# Mutating an antibody Fv against a DUF5329 domain-containing protein

The target is a DUF5329 domain-containing protein from the Solemya elarraichensis gill symbiont.

Target sequence: MEQVLKKAVNFSALIIVSSASAGLQPAEQEAIDHLLNFVSQTDCKINRNGSYHDGPEAVAHIQKKYDYFKDKIGSAEEFIDYSATKSAMSGKYYLVQCGQEEPGTTREWLLDELGNYRSRKN

Starting Fv, numbered sequentially along each chain: VH: EVQLLESGGDLIQPGGSLRLSCAASGVTLSKYYMSWVRQAPGKGLEWVSIILDSGETYYADSVKGRFTISRDNSKNTLYLQMHSLRAEDTAVYYCARSDDVSPMDVWGKGTTVTVSS VL: DIVMTQSPSFLSASVGDRVTITCRASQGIGIILAWYQQKPGKAPKLLIQAAGRLESGVPSRFSGSGSGTEFTLTISSLQPEDFATYYCQQHASVPLTFGQGTKVEIK

Predicted complex (target, then binder):
Amino acid sequence: MEQVLKKAVNFSALIIVSSASAGLQPAEQEAIDHLLNFVSQTDCKINRNGSYHDGPEAVAHIQKKYDYFKDKIGSAEEFIDYSATKSAMSGKYYLVQCGQEEPGTTREWLLDELGNYRSRKN
Amino acid sequence: EVQLLESGGDLIQPGGSLRLSCAASGVTLSKYYMSWVRQAPGKGLEWVSIILDSGETYYADSVKGRFTISRDNSKNTLYLQMHSLRAEDTAVYYCARSDDVSPMDVWGKGTTVTVSS
Amino acid sequence: DIVMTQSPSFLSASVGDRVTITCRASQGIGIILAWYQQKPGKAPKLLIQAAGRLESGVPSRFSGSGSGTEFTLTISSLQPEDFATYYCQQHASVPLTFGQGTKVEIK
Repeated sequence: MEQVLKKAVNFSALIIVSSASAGLQPAEQEAIDHLLNFVSQTDCKINRNGSYHDGPEAVAHIQKKYDYFKDKIGSAEEFIDYSATKSAMSGKYYLVQCGQEEPGTTREWLLDELGNYRSRKN
Repeated sequence: EVQLLESGGDLIQPGGSLRLSCAASGVTLSKYYMSWVRQAPGKGLEWVSIILDSGETYYADSVKGRFTISRDNSKNTLYLQMHSLRAEDTAVYYCARSDDVSPMDVWGKGTTVTVSS
Repeated sequence: DIVMTQSPSFLSASVGDRVTITCRASQGIGIILAWYQQKPGKAPKLLIQAAGRLESGVPSRFSGSGSGTEFTLTISSLQPEDFATYYCQQHASVPLTFGQGTKVEIK
């Protein structure tokens, strides 16, 4: 019987899904800090509930939600999902508008940047 | 210090109209979500309406079509315009500040609306 | 709509007792649940946000727990000033909804 490790993405047996504590590893914290800085410096506009916000306003909002959910956030992906994906109350997805491009979701925008960040670190 | 002060509560007949105000100090209302919450005599709390920082509004089913929430950013004041008032609208009305994930952390003292013939 | 159901509706206890109030949501709300205290003639006061995070100035005898649909408020050692009505509230979706309240009286 193979030992199933808690951090292995391939828990094929699903023998124990340890509800991993919401502890945040240093590498994930660094990734989250990168994403916060990325948002703060953007020239794109963030749409929340129909209103557009610049980078500094957007990061302030995301930081507030991060602080609210911090005990549930154990990865940069969870940070994006909890803090920067959609309004909790309205259910509307946050959008990002960069220049003349078609708006996309902040979720995909930040997942793309997370991938770029992690590639550069390797 | 953030303070909210409601006014405009009155005794009114069924079918009447009333406008409640909530004056804020120590906070810019347009940066937050603002709600009206009411409490009928001897009853629990009932959410009535919310206006988001974006200006988007939502209403409890019991008041849709009769009540309108709004704010005047230049006066830093929240309003609840009530039409077609009914006996069941009799309550103390509170305004409260919140945010997308933050609950109602600041409440006013309430203003009393009595709908009676 | 998400219905919030509190239990019990009324509770009488002695100073020093451990008191537990439960709140059930009809749908999952994660941790987007608040507890309020209301004393007679006063506006509600926020005690706990995020299901278990005490607001500044709230005595440590208060605690909250839960996630999803089941939540509790506990007062570990009831004090005379804890006489009040307690409400849970979900704010995960509109319409925002409160539990019906739990009135706590001190014997």

All structures and binding effects described here come from computation rather than measurement.

## Heavy Ser54Asp/light Ala92Asp

With heavy Ser54Asp/light Ala92Asp, the modelled complex seems far more loosely bound than the starting one. Heavy Ser54, in CDR-H2, hydrogen-bonds to the backbone of target loop residue Asn49, whereas aspartate only rests against that residue. In CDR-L3, light Asp92 loses alanine's faint contact with target Ala88 and Met89, and elsewhere a bond from the light Ile31 backbone to target Tyr68 disappears. Either new carboxylate could be responsible. The starting design remains the template, the design on which the next mutant is built.

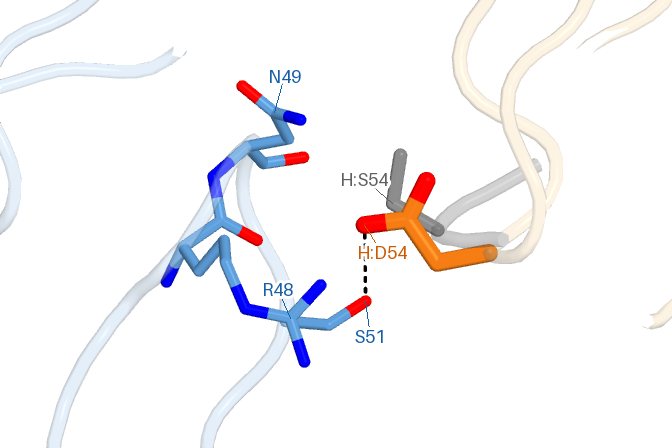
Heavy Ser54Asp, with the old side chain gray, the new one orange, and target Arg48, Asn49 and Ser51 blue. In every panel, a dashed line is a polar contact in that particular model; the discussion ignores those that don't recur across predictions.

## Heavy Ser54Tyr

Heavy Ser54Tyr makes predicted binding weaker. The ring lies against target Asn49 and Ser51, but the hydrogen bond to the Asn49 backbone is again missing. A short, well-placed hydroxyl appears to be worth more here than added surface, and the template keeps serine.

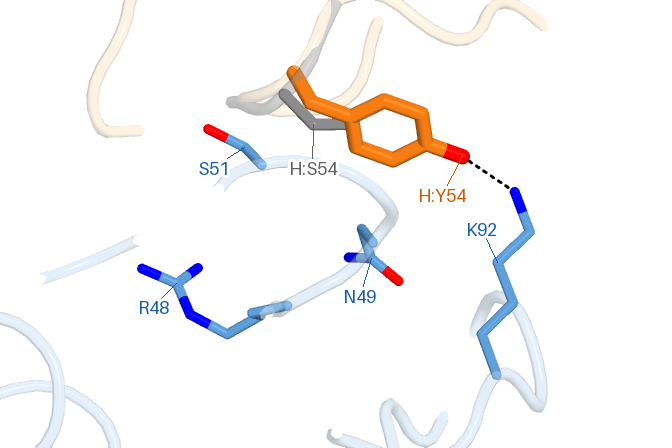
Heavy Ser54Tyr beside target Arg48, Asn49, Ser51 and Lys92.

## Heavy Val101Pro/light His91Asn

Carrying heavy Val101Pro/light His91Asn, the Fv is predicted to bind better than the template. Proline meets the same helical patch as valine, target Lys65, Tyr68 and Phe69, and may stiffen CDR-H3. Light Asn91 grazes target Met89 as histidine does, but no longer Tyr68. Nearby, light Gln49 gains contact with target Tyr68, and heavy Asp100 exchanges a hydrogen bond to the target Met89 backbone for one to Tyr94. Both mutations enter the template.

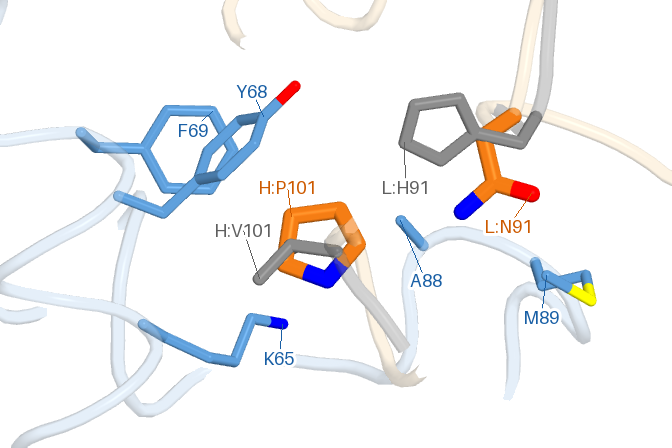
Heavy Val101Pro/light His91Asn with target Lys65, Tyr68, Phe69 and Met89.

## Heavy Glu56Leu

Under heavy Glu56Leu, the computed affinity moves upward. This CDR-H2 position trades a salt bridge with target Lys92 for nonpolar contact with the same residue, while heavy Asp100 loses its packing against target Ala88. A salt bridge to a loop lysine may barely repay the cost of shedding water, whereas the lysine's methylene groups offer leucine a suitable surface. Leucine is carried forward.

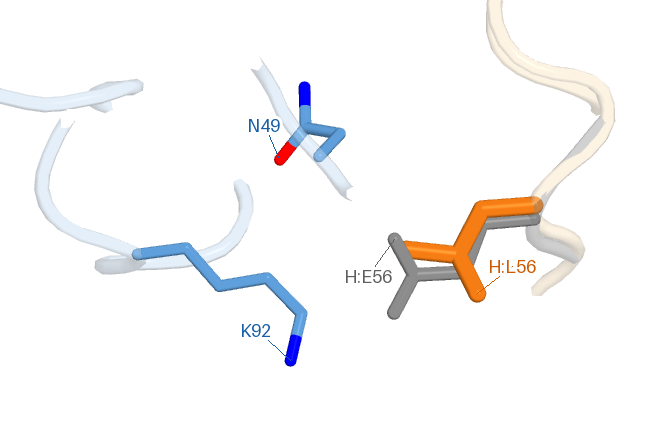
Heavy Glu56Leu with target Asn49 and Lys92.

## Heavy Tyr33Gln/Asp100Pro

With heavy Tyr33Gln/Asp100Pro, the predicted complex seems much looser. In the template, heavy Asp100 forms a salt bridge with target Lys65 and hydrogen-bonds to Ser87, Tyr94 and the Ala88 backbone. Proline offers only nonpolar contact with target Met89, while glutamine in CDR-H1 gives up tyrosine's hold on that methionine. CDR-H2 also loses contacts with target Asn49 and Lys92. The dismantled polar network is a likely cause, although the two mutations cannot be separated. Neither is kept.

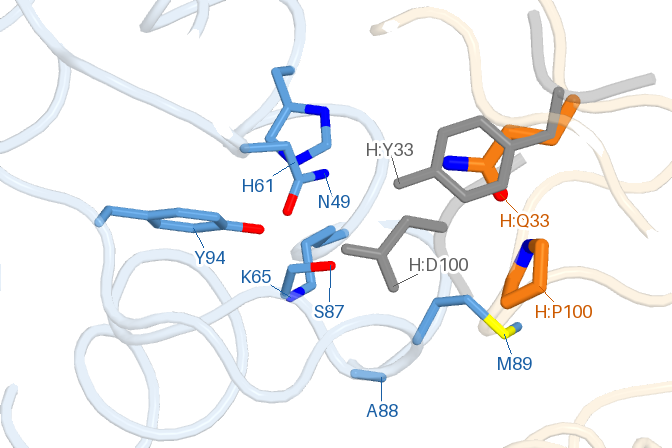
Heavy Tyr33Gln/Asp100Pro among target Asn49, Lys65, Ser87, Met89 and Tyr94.

## Heavy Pro101Leu

Heavy Pro101Leu weakens modelled binding. Leucine covers the same target residues as proline, yet heavy Asp100 switches its hydrogen bond from target Tyr94 back to the Met89 backbone, and light Gln49 leaves target Tyr68. This reverses the shifts that accompanied proline, suggesting that it acts through loop shape. Proline stays.

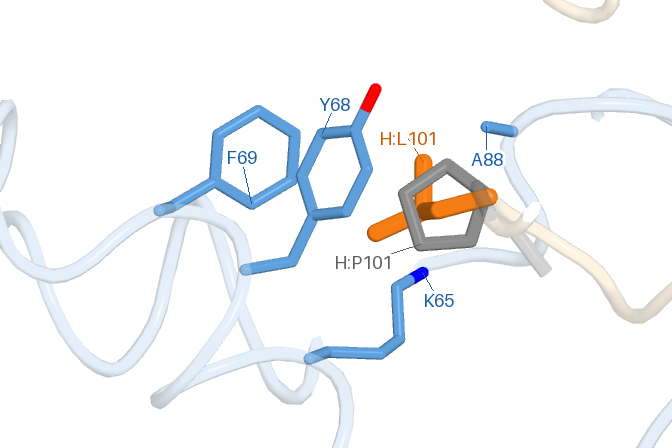
Heavy Pro101Leu against target Lys65, Tyr68, Phe69 and Ala88.

## Heavy Ser54Asp/Tyr58Trp

Carrying heavy Ser54Asp/Tyr58Trp, the Fv is expected to bind far worse than the template. Tryptophan makes firmer contact with target Ser90, but aspartate shifts to target Ser51, abandoning Asn49 and its backbone hydrogen bond. Heavy Leu52, Leu56 and Asp100 lose their packing against target Asn49, Lys92 and Ser87, respectively. The result fits the earlier replacements of heavy Ser54, although tryptophan's bulk may contribute. The template is unchanged.

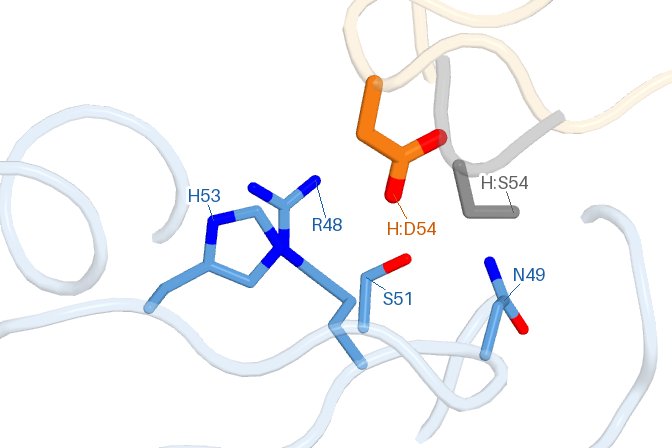
Heavy Ser54Asp near target Arg48, Asn49, Ser51 and His53.

## Heavy Ile50Tyr

Under heavy Ile50Tyr, predicted affinity drops sharply. Both side chains touch target Met89 from CDR-H2, while heavy Asp100 loses its bond to target Tyr94 and gains contact with Ala88. These modest changes do not fully explain so large an effect, though the ring may crowd the space around the methionine. Isoleucine is retained.

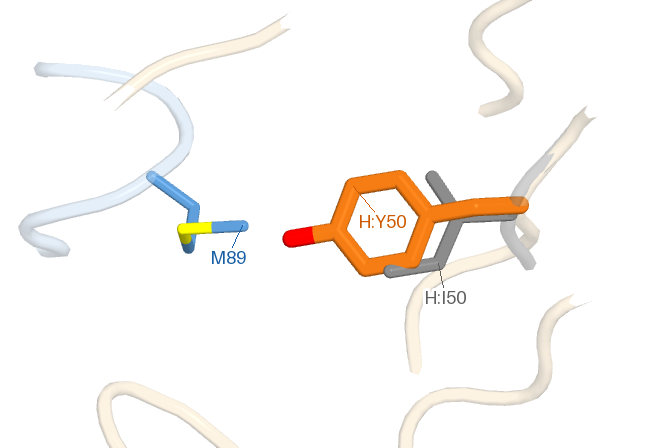
Heavy Ile50Tyr next to target Met89.

## Light Val94Leu/Leu96Trp

With light Val94Leu/Leu96Trp, the modelled complex seems more loosely bound. Both CDR-L3 positions contact target Met89 before and after, so the contacts offer no explanation. Since both side chains grow, the methionine's niche may have little room to spare. The mutant is set aside.

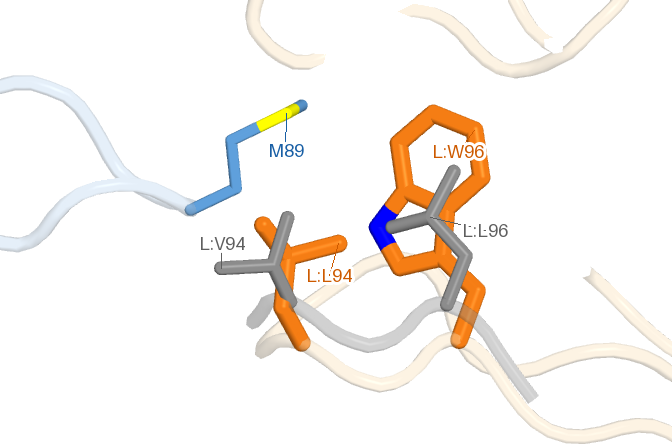
Light Val94Leu/Leu96Trp around target Met89.

## Heavy Ser102Lys/light Ile32Leu

Heavy Ser102Lys/light Ile32Leu makes predicted binding stronger. Where serine only brushes target Tyr68, the long lysine side chain lies against it, and leucine in CDR-L1 preserves the contact with target Phe69. Heavy Asp100 settles against target His61 and Lys65 and bonds through its backbone to Lys64, giving up its hydrogen bond to Ser87. Heavy Ile50 parts from target Met89, and heavy Pro101 from target Lys65. A better overall fit of CDR-H3 to the helix may outweigh these losses. The pair joins the template and shares the credit.

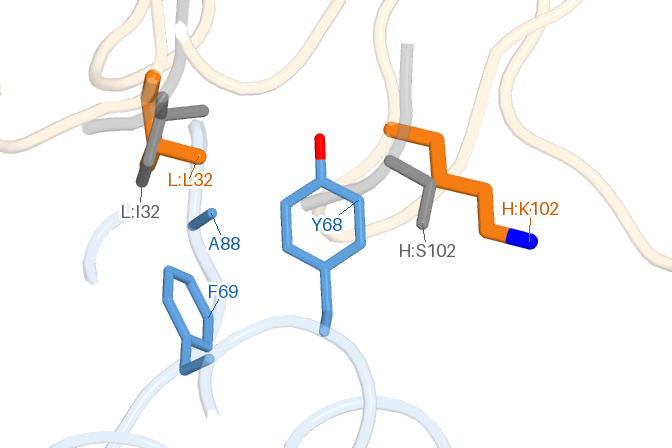
Heavy Ser102Lys/light Ile32Leu with target Tyr68, Phe69 and Ala88.

## Heavy Pro103Ile/light Ile31Leu

Carrying heavy Pro103Ile/light Ile31Leu, the Fv is predicted to bind much worse than the template. Before mutation, light Ile31 sits against target Phe69 and Lys72, and heavy Pro103 hardly reaches target Tyr68. The mutant cannot be placed reliably on the target, so its contacts are unknown. A change in CDR-H3 shape or a poorer fit in CDR-L1 could be involved. Neither mutation is adopted.

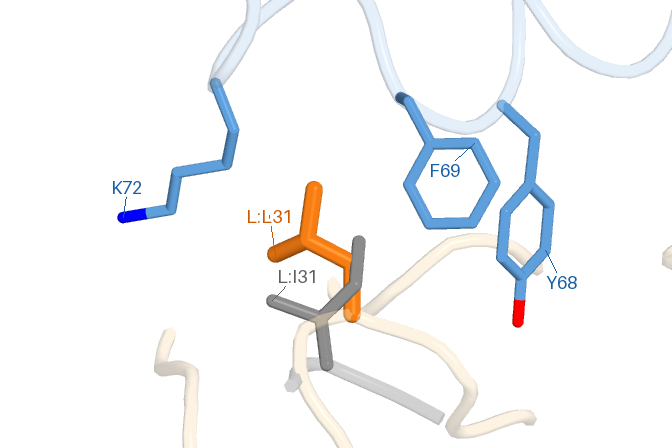
Light Ile31Leu with target Tyr68, Phe69 and Lys72.

## Heavy Pro101Val/Lys102Asn

Under heavy Pro101Val/Lys102Asn, computed affinity moves downward. Valine adds contact with target Lys65 and bonds through its backbone to target Tyr68, which asparagine also touches. Heavy Asp100 regains bonds to target Ser87 and the Met89 backbone but releases His61 and Lys64, and heavy Tyr33 loses a hydrogen bond to target Asn49. The new bonds apparently do not compensate for reseating the loop, and the template stands.

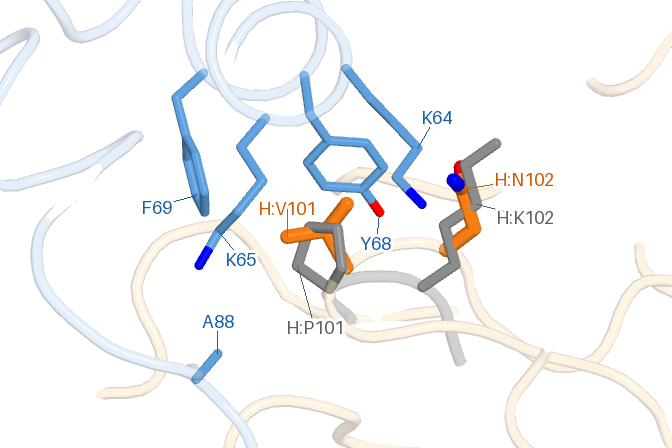
Heavy Pro101Val/Lys102Asn along target Lys64, Lys65, Tyr68 and Phe69.

## Heavy Asp100Leu/light Asn91Trp

With heavy Asp100Leu/light Asn91Trp, the predicted complex seems far less tightly bound. Leucine resembles aspartate in shape, but its side chain can form neither salt bridges nor hydrogen bonds, and it merely skims target His61 and Lys64. Tryptophan maintains contact with target Met89, although neighbouring light Ala92 loses its main-chain bond to that residue. Small gains elsewhere probably cannot replace these polar interactions. Both mutations are dropped.

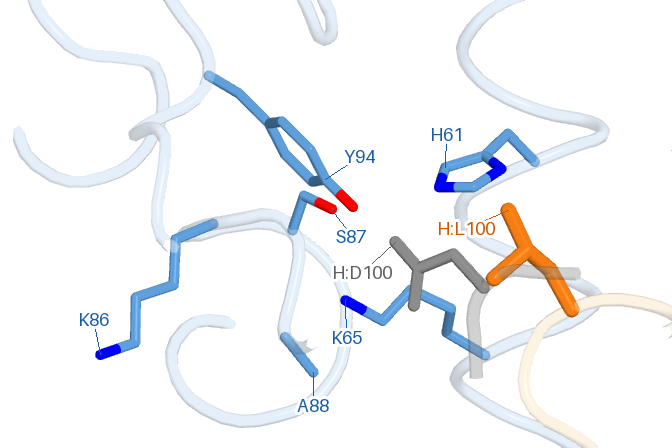
Heavy Asp100Leu among target His61, Lys65, Ser87, Ala88 and Tyr94.

## Heavy Leu52Gln/light Ala92Ser

Heavy Leu52Gln/light Ala92Ser makes modelled binding much weaker. Glutamine replaces leucine's packing against target Asn49 with a hydrogen bond, while light Ser92 lacks the backbone-to-backbone bond with target Met89. Heavy Asp100 also leaves target His61, though the light Ala50 backbone gains a bond to target Tyr68. Both new side chains are more polar and may cost more to remove from water than they return. Neither is carried forward.

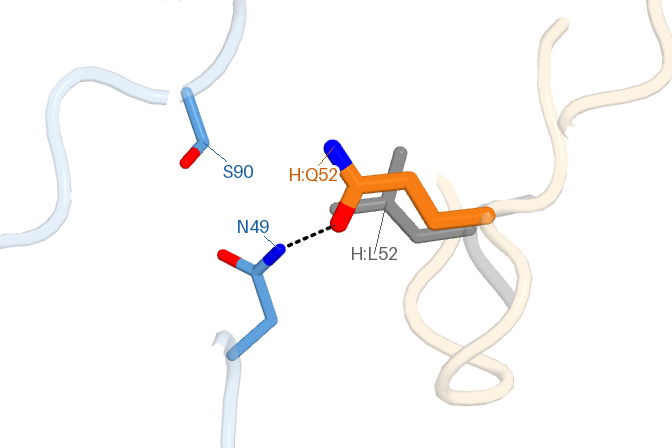
Heavy Leu52Gln with target Asn49 and Ser90.

## Heavy Pro101Leu beside Lys102

Carrying heavy Pro101Leu, now next to heavy Lys102, the Fv is expected to bind worse than the template. Leucine extends the contact to target Lys64 and Lys65, and its backbone bonds to Tyr68. Heavy Asp100, however, loses its packing against target His61 and Lys65 and its bond to Lys64, turning to Ser87 and the Met89 backbone. As with valine, local gains seem to come at the neighbour's expense, and proline remains.

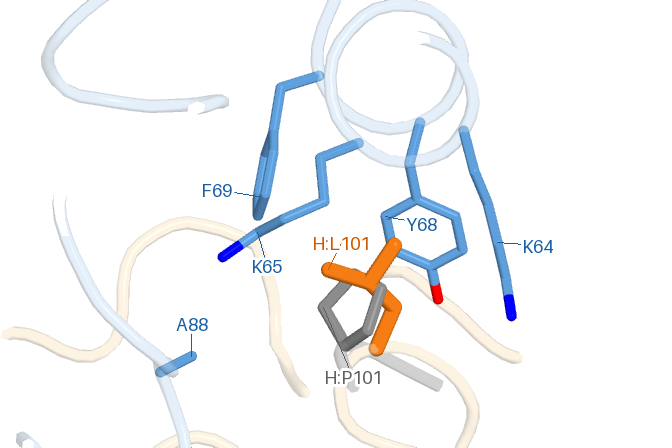
Heavy Pro101Leu with target Lys64, Lys65, Tyr68 and Phe69.

## Heavy Ser98Gly/light Ala92Phe

Under heavy Ser98Gly/light Ala92Phe, predicted affinity scarcely moves. Glycine in CDR-H3 removes only a marginal contact with target Met89. Phenylalanine preserves alanine's main-chain bond to the same residue, which may be why its bulk is tolerated. The template is left as it is.

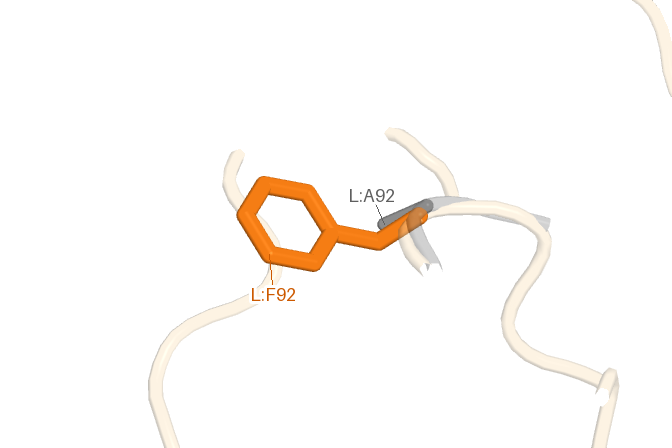
Light Ala92Phe, with no target residue near enough to be drawn.

## Heavy Asp100Gly/light Leu96Met

With heavy Asp100Gly/light Leu96Met, the computed complex seems far looser. Glycine removes the carboxylate that engages target Lys65, Ala88 and Tyr94 and probably makes the loop more flexible, while methionine replaces a leucine that touches target Met89. No dependable binding geometry emerges, so the new contacts and each mutation's share remain uncertain. The mutant is not kept.

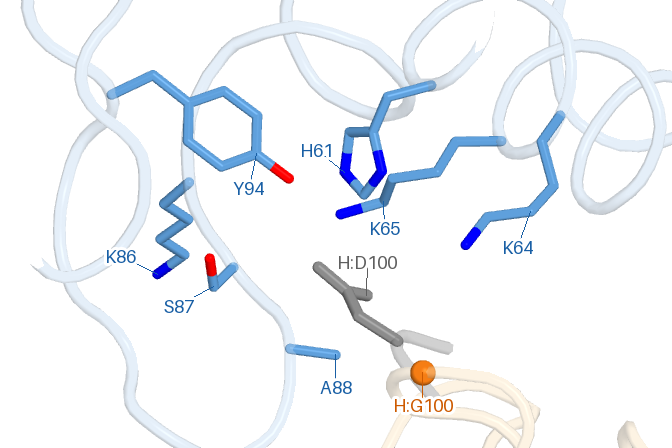
Heavy Asp100Gly, laid onto the template's pose, with target His61, Lys64, Lys65, Ala88 and Tyr94.

## The resulting design

The best design combines heavy Glu56Leu/Val101Pro/Ser102Lys with light Ile32Leu/His91Asn. It is predicted to bind far better than the starting Fv, and its interface is modelled with confidence.

Final Fv: VH: EVQLLESGGDLIQPGGSLRLSCAASGVTLSKYYMSWVRQAPGKGLEWVSIILDSGLTYYADSVKGRFTISRDNSKNTLYLQMHSLRAEDTAVYYCARSDDPKPMDVWGKGTTVTVSS VL: DIVMTQSPSFLSASVGDRVTITCRASQGIGILLAWYQQKPGKAPKLLIQAAGRLESGVPSRFSGSGSGTEFTLTISSLQPEDFATYYCQQNASVPLTFGQGTKVEIK

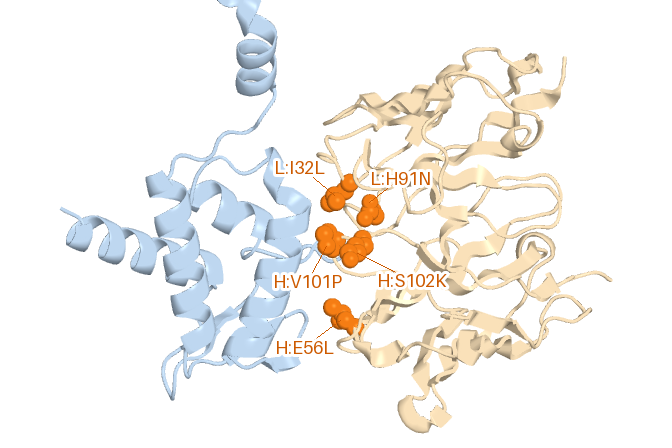
The whole final complex, with the target pale blue, the Fv pale orange and the mutated side chains as orange spheres.

## What this target wants from a binder

The predictions favor aspartate at heavy 100, where it links target His61, Lys64 and Lys65 in the helix to Ser87, Ala88 and Tyr94 in the loop. Proline, leucine and glycine all fare far worse, although each comes with a second mutation. Beside it, heavy Asp99 pairs with target Lys64.

Against target Tyr68 and Phe69, they favor proline at heavy 101 over valine or leucine, even when those touch more of the target. Heavy Lys102 and light Ile31, Leu32, Gln49 and Ala50 complete the cover of these aromatic residues.

Around target Met89, the preferred arrangement is heavy Tyr33 and light Asn91, with moderately sized aliphatic residues at heavy 50 and light 94 and 96, and main-chain hydrogen bonds from light 92 and 94. In CDR-H2, it is a small hydroxyl at heavy 54 and leucine at heavy 52 for target Asn49, with leucine rather than glutamate at heavy 56 for target Lys92.

The predictions argue against removing the central carboxylate, breaking the bond to the target Asn49 backbone, or enlarging heavy 50 or the light 94 and 96 pair. They give little reward for an extra contact that displaces a well-seated neighbour.